Nanobody mutations at an interface with a DUF2384 protein

The target, a DUF2384 domain-containing protein from Gammaproteobacteria, or possibly one domain of it: MTTDIWNPTQKSIQSSYVINMTFLQSIIQLMEDNDSLSVESLLTHEEQQKHRFIMQLPKEQWFAIKDSLSVDDIHLLIKFFTLAEMQFSDWTGKEKSPVIWLTKILRQKGKILEKELLLWIKENSSNKFLPYGAL

The starting nanobody: EVQLVESGGGLVQPGGSLRLSCAASDYISSFIYVGWYRQAPGKGREFVAAIRRSGKTAYADSVKGRFTISRDNSKNTVYLQMNSLRAEDTAVYYCAAVSKTDSLQEYWGQGTQVTVSS

Computed backbone of the complex, before any changes:
């Protein structure tokens, strides 16, 4: 029996993307400095392509790092991922959006999604699953 | 071109303290963030602490209240003060920094061993 375990495919590349705390900390800093509803200038096209699969990561990866994120960090990431799904052409999350997982993490930290942030999400995204997910 | 050099590791008894240093060859203020990671034998690398350009800090839950990250821009150095050390803190500790001007390029030090043993 002959197998070729070094024959990569697009699906193989997608499944190798894992959550990257150095990337998340960088995004948080960029969002701290960002006063606008535009996030397109925060990442180059190359950076967007490198990280696009972050929108599809399973909830287990987000929950594994939940204790390394403050409430303020989570709020900034929710805003970033809400805008990025709309503004980055290859960043499709839908029912797998990080916003959904981050909202659940916020609840586990004893916080609810404040009404102002909920309305902001609805105003700035056409993703019908945000922020609570399917059903 | 950018180099990070960790120092301050060693052998320490449980409950003891160590201070790690990460000296940068370039202005530390030019990085979007600087942080510490650790890797125990047979395990993946895990996040420990970070200090962002804004001065805000982040910590893994397992180290909150025991570890403190700080920065001295005049010395181009980031510190990790580790108090109340436990056996499970035994690992190689790596300093990492990220530069925005080069596509979020990650720079890593060579690591410094911390061993907590009685």
């Amino acid at each position: 029996m002959t197998t070729d375990i070094w024959n990569p495919t697009q699906k193989s590349i997608q499944s190798s993307y894992v959550i990257n705390m150095t990337f998340l900390q960088s995004i948080i800093q960029l969002m701290e400095d960002n006063d606008s509803l535009s996030v397109e200038s925060l990442l180059t096209h190359e950076e967007q392509q490198k990280h696009r699969f972050i929108m599809q990561l399973p909830k287990e990866q987000w929950f594994a790092i939940k204790d390394s994120l403050s409430v303020d960090d989570i709020h900034l990431l929710i805003k970033f991922f809400t805008l990025a799904e709309m503004q980055f052409s290859d960043w499709t999350g839908k029912e797998k959006s990080p916003v959904i997982w981050l909202t659940k993490i916020l609840r586990q930290k004893g916080k609810i999604l404040e009404k102002e942030l909920l309305l902001w999400i609805k105003e700035n995204s056409s993703n019908k699953f945000l922020p609570y997910g399917a059903l | 071109e950018v180099q990070l050099v960790e120092s301050g590791g060693g052998l320490v008894q449980p409950g003891g303290s160590l201070r790690l240093s990460c000296a940068a060859s370039d202005y530390i203020s030019s990085f979007i963030y600087v942080g510490w990671y650790r890797q125990a034998p047979g395990k993946g690398r895990e996040f420990v602490a970070a200090i962002r350009r804004s001065g805000k800090t982040a910590y893994a839950d397992s180290v909150k209240g025991r570890f403190t990250i700080s920065r001295d821009n005049s010395k181009n150095t980031v510190y990790l003060q580790m108090n109340s050390l436990r056996a499970e803190d035994t690992a190689v500790y790596y300093c990492a920094a990220v530069s925005k001007t080069d596509s979020l390029q990650e720079y890593w030090g060579q690591g410094t061993q911390v061993t907590v043993s009685s």

The site is mostly helical. The target's stretch from Met21 to Asp33 meets the binder's CDR1, CDR2 and framework, while target Leu42 and Glu47 meet CDR3. Numbering is sequential along each chain and follows no antibody scheme. All structures and binding effects here come from computation rather than measurement. Each step mutates the working design, the best binder up to that point.

Step 1 makes R52N, S54H and Y59D in CDR2, and predicted affinity stays about level. Binder Arg52 gives up salt bridges to target Glu32 and Asp73, while the new Asn52 and His54 hydrogen-bond to target Gln29 and Asp33, respectively. These bonds may offset the loss. Binder position 59 makes little contact in either form. The starting design is retained.

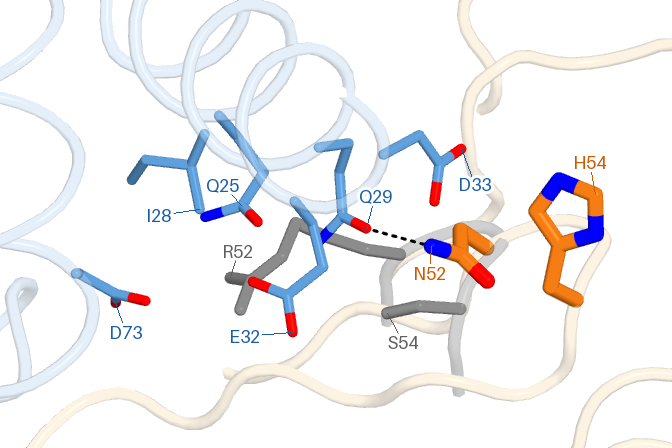
R52N and S54H, with old side chains in gray, new ones in orange and target residues, including Gln29, Glu32, Asp33 and Asp73, in blue. In every panel, a dashed line is a polar contact in that particular model; a bond that most other predictions lack is treated as absent in the text.

Step 2 makes D102G and S103E in CDR3, and predicted binding improves. Binder Glu103 rests against target Thr44 and Glu47, despite the nearby negative charges, and binder Leu104 gains contact with target Ser26. Replacing the unengaged Asp102 with flexible glycine may help the loop settle, although the mutations cannot be credited separately. Both are carried forward.

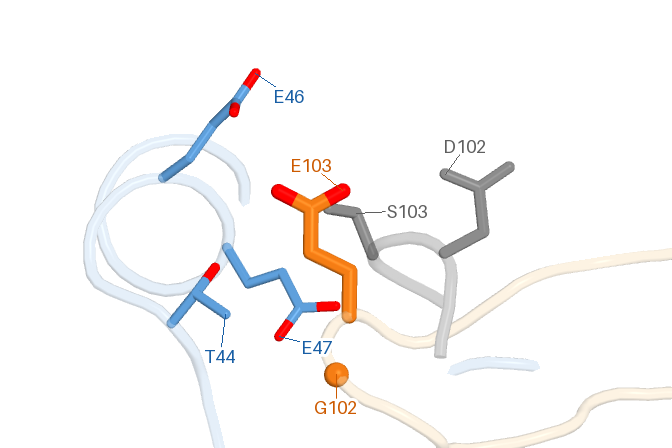
S103E and D102G beside target Thr44, Glu46 and Glu47.

In step 3, the binder bearing R52K and S54N in CDR2 and E106Q in CDR3 is expected to stick far worse than the working design. No reliable pose emerges, so the new contacts are unknown. Binder Arg52 had bonded to target Gln25 and Asp73, and lysine, though also positive, may not reproduce the reach of its broad guanidinium group.

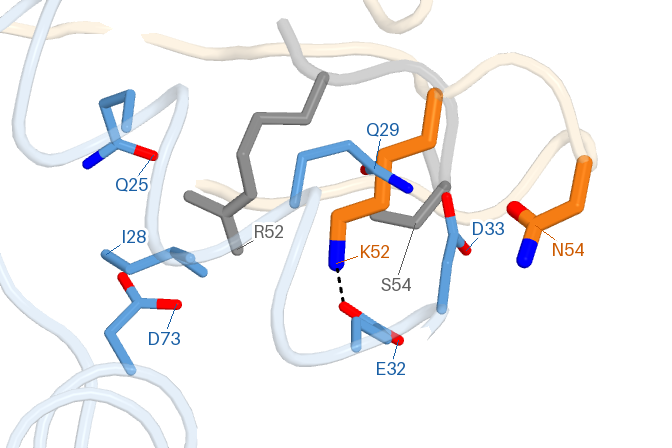
R52K and S54N with target Gln25, Gln29, Glu32 and Asp73.

For the K100D, G102S and E103S variant in step 4, predicted affinity stays about level. In CDR3, Asp100 loses the lysine's hydrogen bond to the backbone of target Leu42, and Ser103 makes less contact than the glutamate did. Binder Ser102, however, lies against target Leu43 and pairs backbone to backbone with target Thr44, possibly compensating. The working design is unchanged.

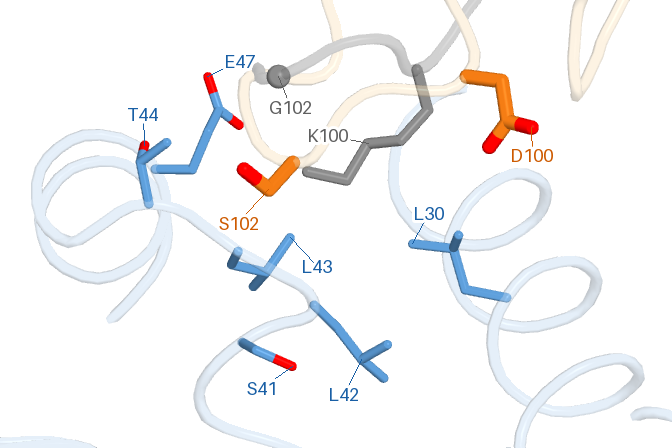
K100D and G102S near target Leu30, Leu42, Leu43 and Thr44.

With I32V in step 5, modelled binding holds. The shorter CDR1 side chain still meets target Ser26 and Gln29 but no longer reaches Leu30, suggesting that this contact contributes little. The binder keeps its isoleucine.

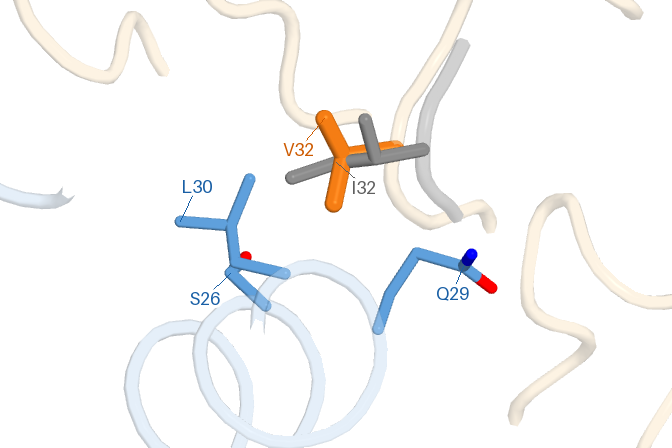
I32V beside target Ser26, Gln29 and Leu30.

In step 6, the binder bearing Y33S in CDR1 is predicted to stick better than the working design. The tyrosine had pressed against target Thr22 and Gln25, whereas serine only grazes Gln25 and Ser26. Because less contact gives a better result, the ring may have been too bulky this close to the helix. Y33S is carried forward.

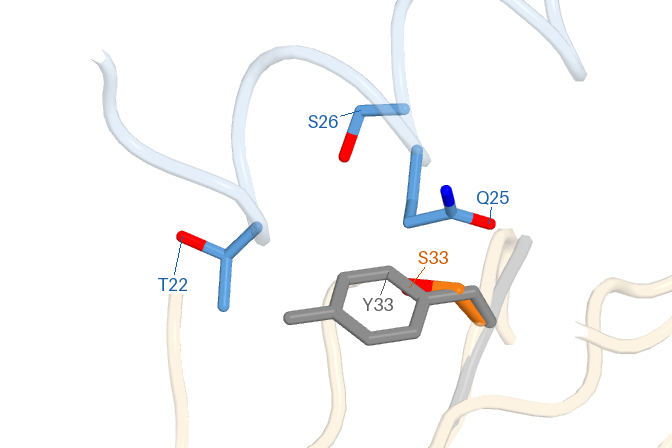
Y33S beside target Thr22, Gln25 and Ser26.

Step 7 combines R52N and R53Q in CDR2 with G102S in CDR3, and predicted affinity falls sharply. The arginines' salt bridges to target Glu32, Asp33 and Asp73 disappear, and the binder shifts. Its Gln53 hydrogen-bonds to target Gln29, but its Ser54 loses that partner and Ser102 has no lasting contact. Removing so much positive charge opposite an acidic patch is a plausible cause.

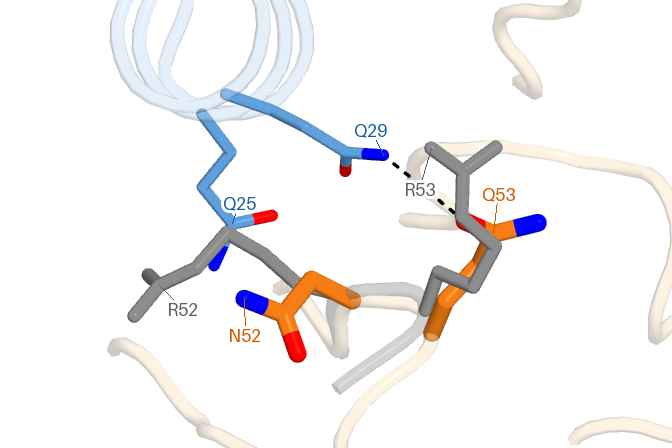
R52N and R53Q near target Gln25 and Gln29, with the old binder overlaid on the new pose.

With K100V and G102T in step 8, computed binding worsens. Binder Lys100 had touched target Leu30, hydrogen-bonded to the Leu42 backbone and paired with Glu47. Short, uncharged valine does none of this. Binder Thr102 only brushes the target, without the backbone bond that serine made in step 4, which may leave the loss uncompensated.

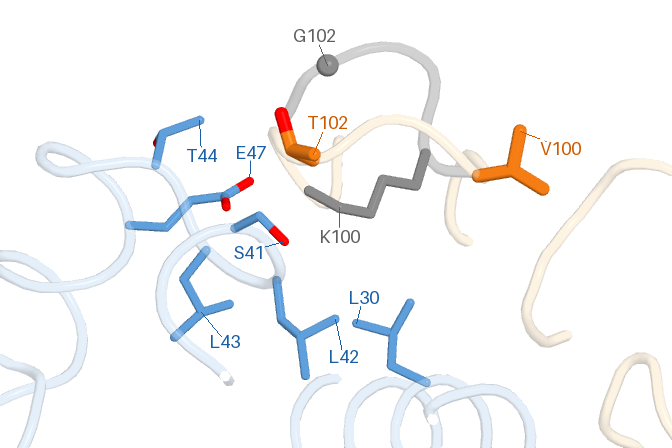
K100V and G102T near target Leu30, Leu42, Thr44 and Glu47.

In step 9, the binder bearing K56R in CDR2 and L104R in CDR3 is expected to stick far worse than the working design. Its Arg56 and Arg104 form salt bridges to target Glu32 and Glu47, respectively, but the leucine's packing against target Phe23 and Ser26 is gone. Binder Lys100 also leaves target Leu30. The new charge pairs apparently cannot replace that close packing.

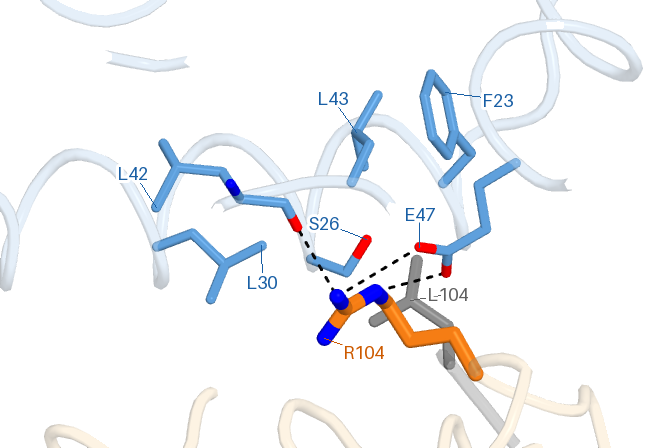
L104R among target Phe23, Ser26, Leu42 and Glu47.

For the F31L, S33V and E103K variant in step 10, predicted affinity rises. In CDR1, Val33 fits against target Gln25 and Ser26, which serine hardly reached, while binder position 31 remains out of steady contact. In CDR3, Lys103 makes little contact but removes a negative charge beside target Glu46 and Glu47. Better packing, reduced repulsion or both could account for the gain. All three mutations are carried forward.

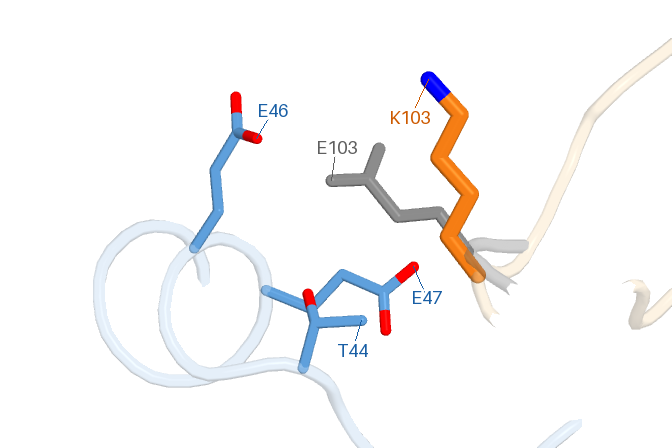
E103K beside target Thr44, Glu46 and Glu47.

With V33Y, G102Y and K103S in step 11, modelled binding worsens greatly. Binder Tyr33 hydrogen-bonds to target Thr22 but lacks valine's contact with Ser26, and neighboring binder Ile32 loses target Leu30. In CDR3, Tyr102 leans on target Thr44 and Ser103 remains peripheral. The result fits crowding by a ring at position 33, though the other mutations may contribute.

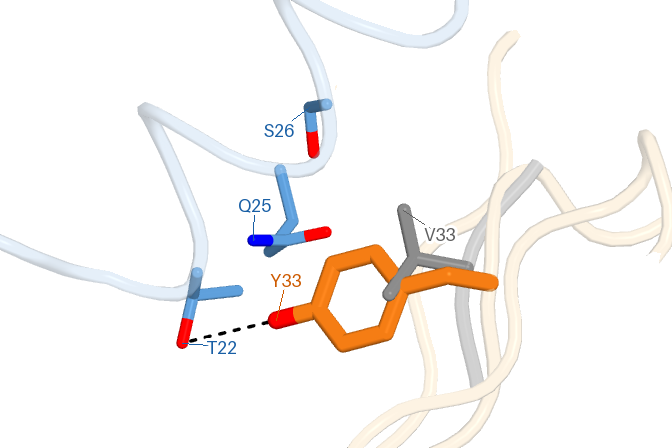
V33Y beside target Thr22, Gln25 and Ser26.

In step 12, the binder bearing V33H, K100R and E106L is predicted to stick worse than the working design. Its His33, like tyrosine, contacts target Thr22 instead of Ser26, and framework Tyr37 loses a hydrogen bond to that threonine. Binder Arg100 bonds to the target backbone at Ser41 and Leu42 but leaves Leu30, while binder Leu106 maintains contact with target Thr22. A ring at position 33 is again a possible cause.

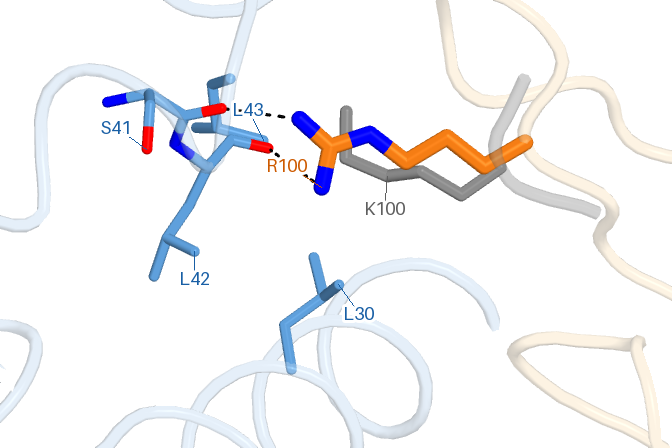
K100R near target Leu30, Ser41, Leu42 and Leu43.

For the R53H variant in step 13, predicted affinity stays about level. This CDR2 residue loses its salt bridge to target Asp33 but preserves its packing and backbone hydrogen bond with target Gln29. The charge pair therefore appears dispensable here. The working design keeps arginine.

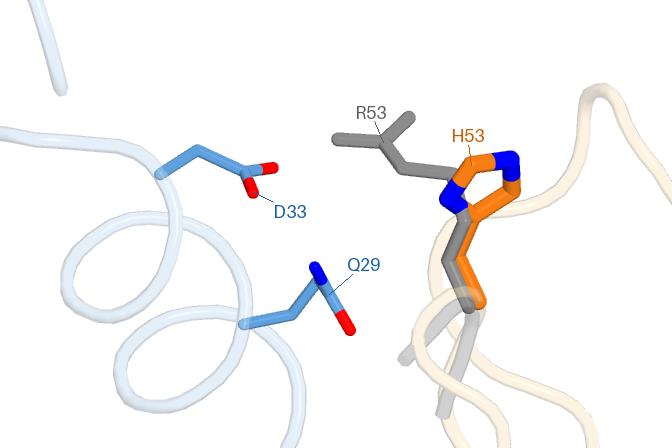
R53H beside target Gln29 and Asp33.

With R52F, Y59R and E106N in step 14, computed binding worsens greatly. The binder cannot be placed with confidence, so only the old contacts offer clues. Its Tyr59 had made a backbone hydrogen bond to target Ser68, and its Glu106 had touched target Thr22. Phenylalanine cannot supply the polar bonds of binder Arg52, a likely but unisolated cause.

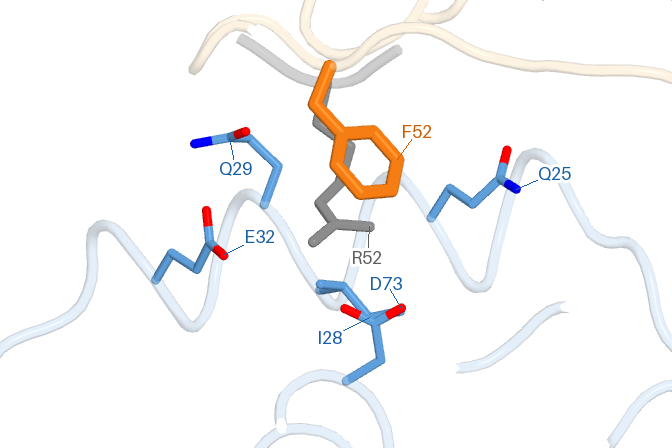
R52F with target Gln25, Ile28, Gln29, Glu32 and Asp73.

In step 15, the binder bearing I28T, R52T and G102D is expected to stick far worse than the working design. Its Thr52 hydrogen-bonds to target Gln29 but loses the arginine's packing along the helix and its salt bridges to target Glu32 and Asp73. Binder Thr28 in CDR1 and Asp102 in CDR3 make no stable contact. This points toward position 52, although losing glycine could also alter CDR3.

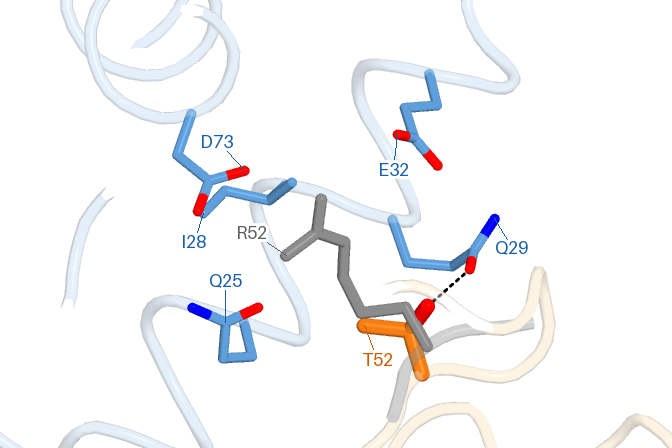
R52T with target Gln25, Ile28, Gln29, Glu32 and Asp73.

The best design overall comes from step 10 and differs from the start by F31L, Y33V, D102G and S103K. It is predicted to bind far better than the starting nanobody, and its interface is modelled with confidence.

Its sequence: EVQLVESGGGLVQPGGSLRLSCAASDYISSLIVVGWYRQAPGKGREFVAAIRRSGKTAYADSVKGRFTISRDNSKNTVYLQMNSLRAEDTAVYYCAAVSKTGKLQEYWGQGTQVTVSS

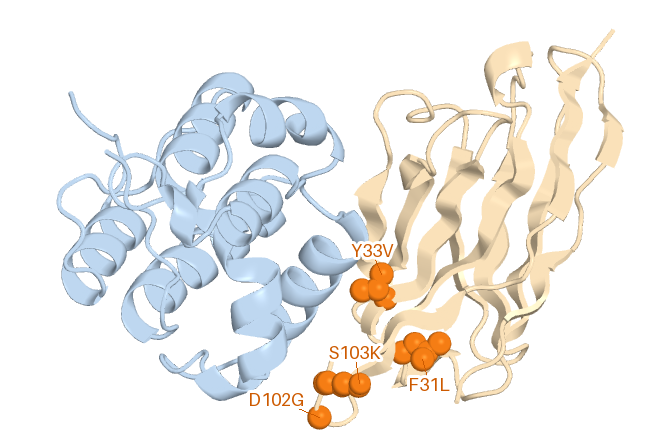
The final complex, with the target in pale blue, the binder in pale orange and side chains that differ from the start as orange spheres.

Against this target, the predictions favor arginine at binder position 52, where a long, positive side chain lies along target Gln25, Ile28 and Gln29 and reaches Glu32 and Asp73. Every variant replacing it, always alongside other mutations, fares far worse, except for R52N with S54H and Y59D. They also favor a small residue such as valine or serine at binder position 33. In CDR3, they favor Leu104 against target Phe23 and Lys100 bonded to the backbone of target Leu42, though another backbone bond nearby may substitute. Binder Gly102 accompanies a gain, while position 103 accepts either charge, and positions 32 and 53 tolerate valine and histidine, respectively. Framework Tyr37 and Phe47 cover target Thr22 and Met21 but remain untested. The predictions argue against a ring at binder position 33, against stripping the arginines from CDR2, and against trading nonpolar packing at position 104 for a salt bridge.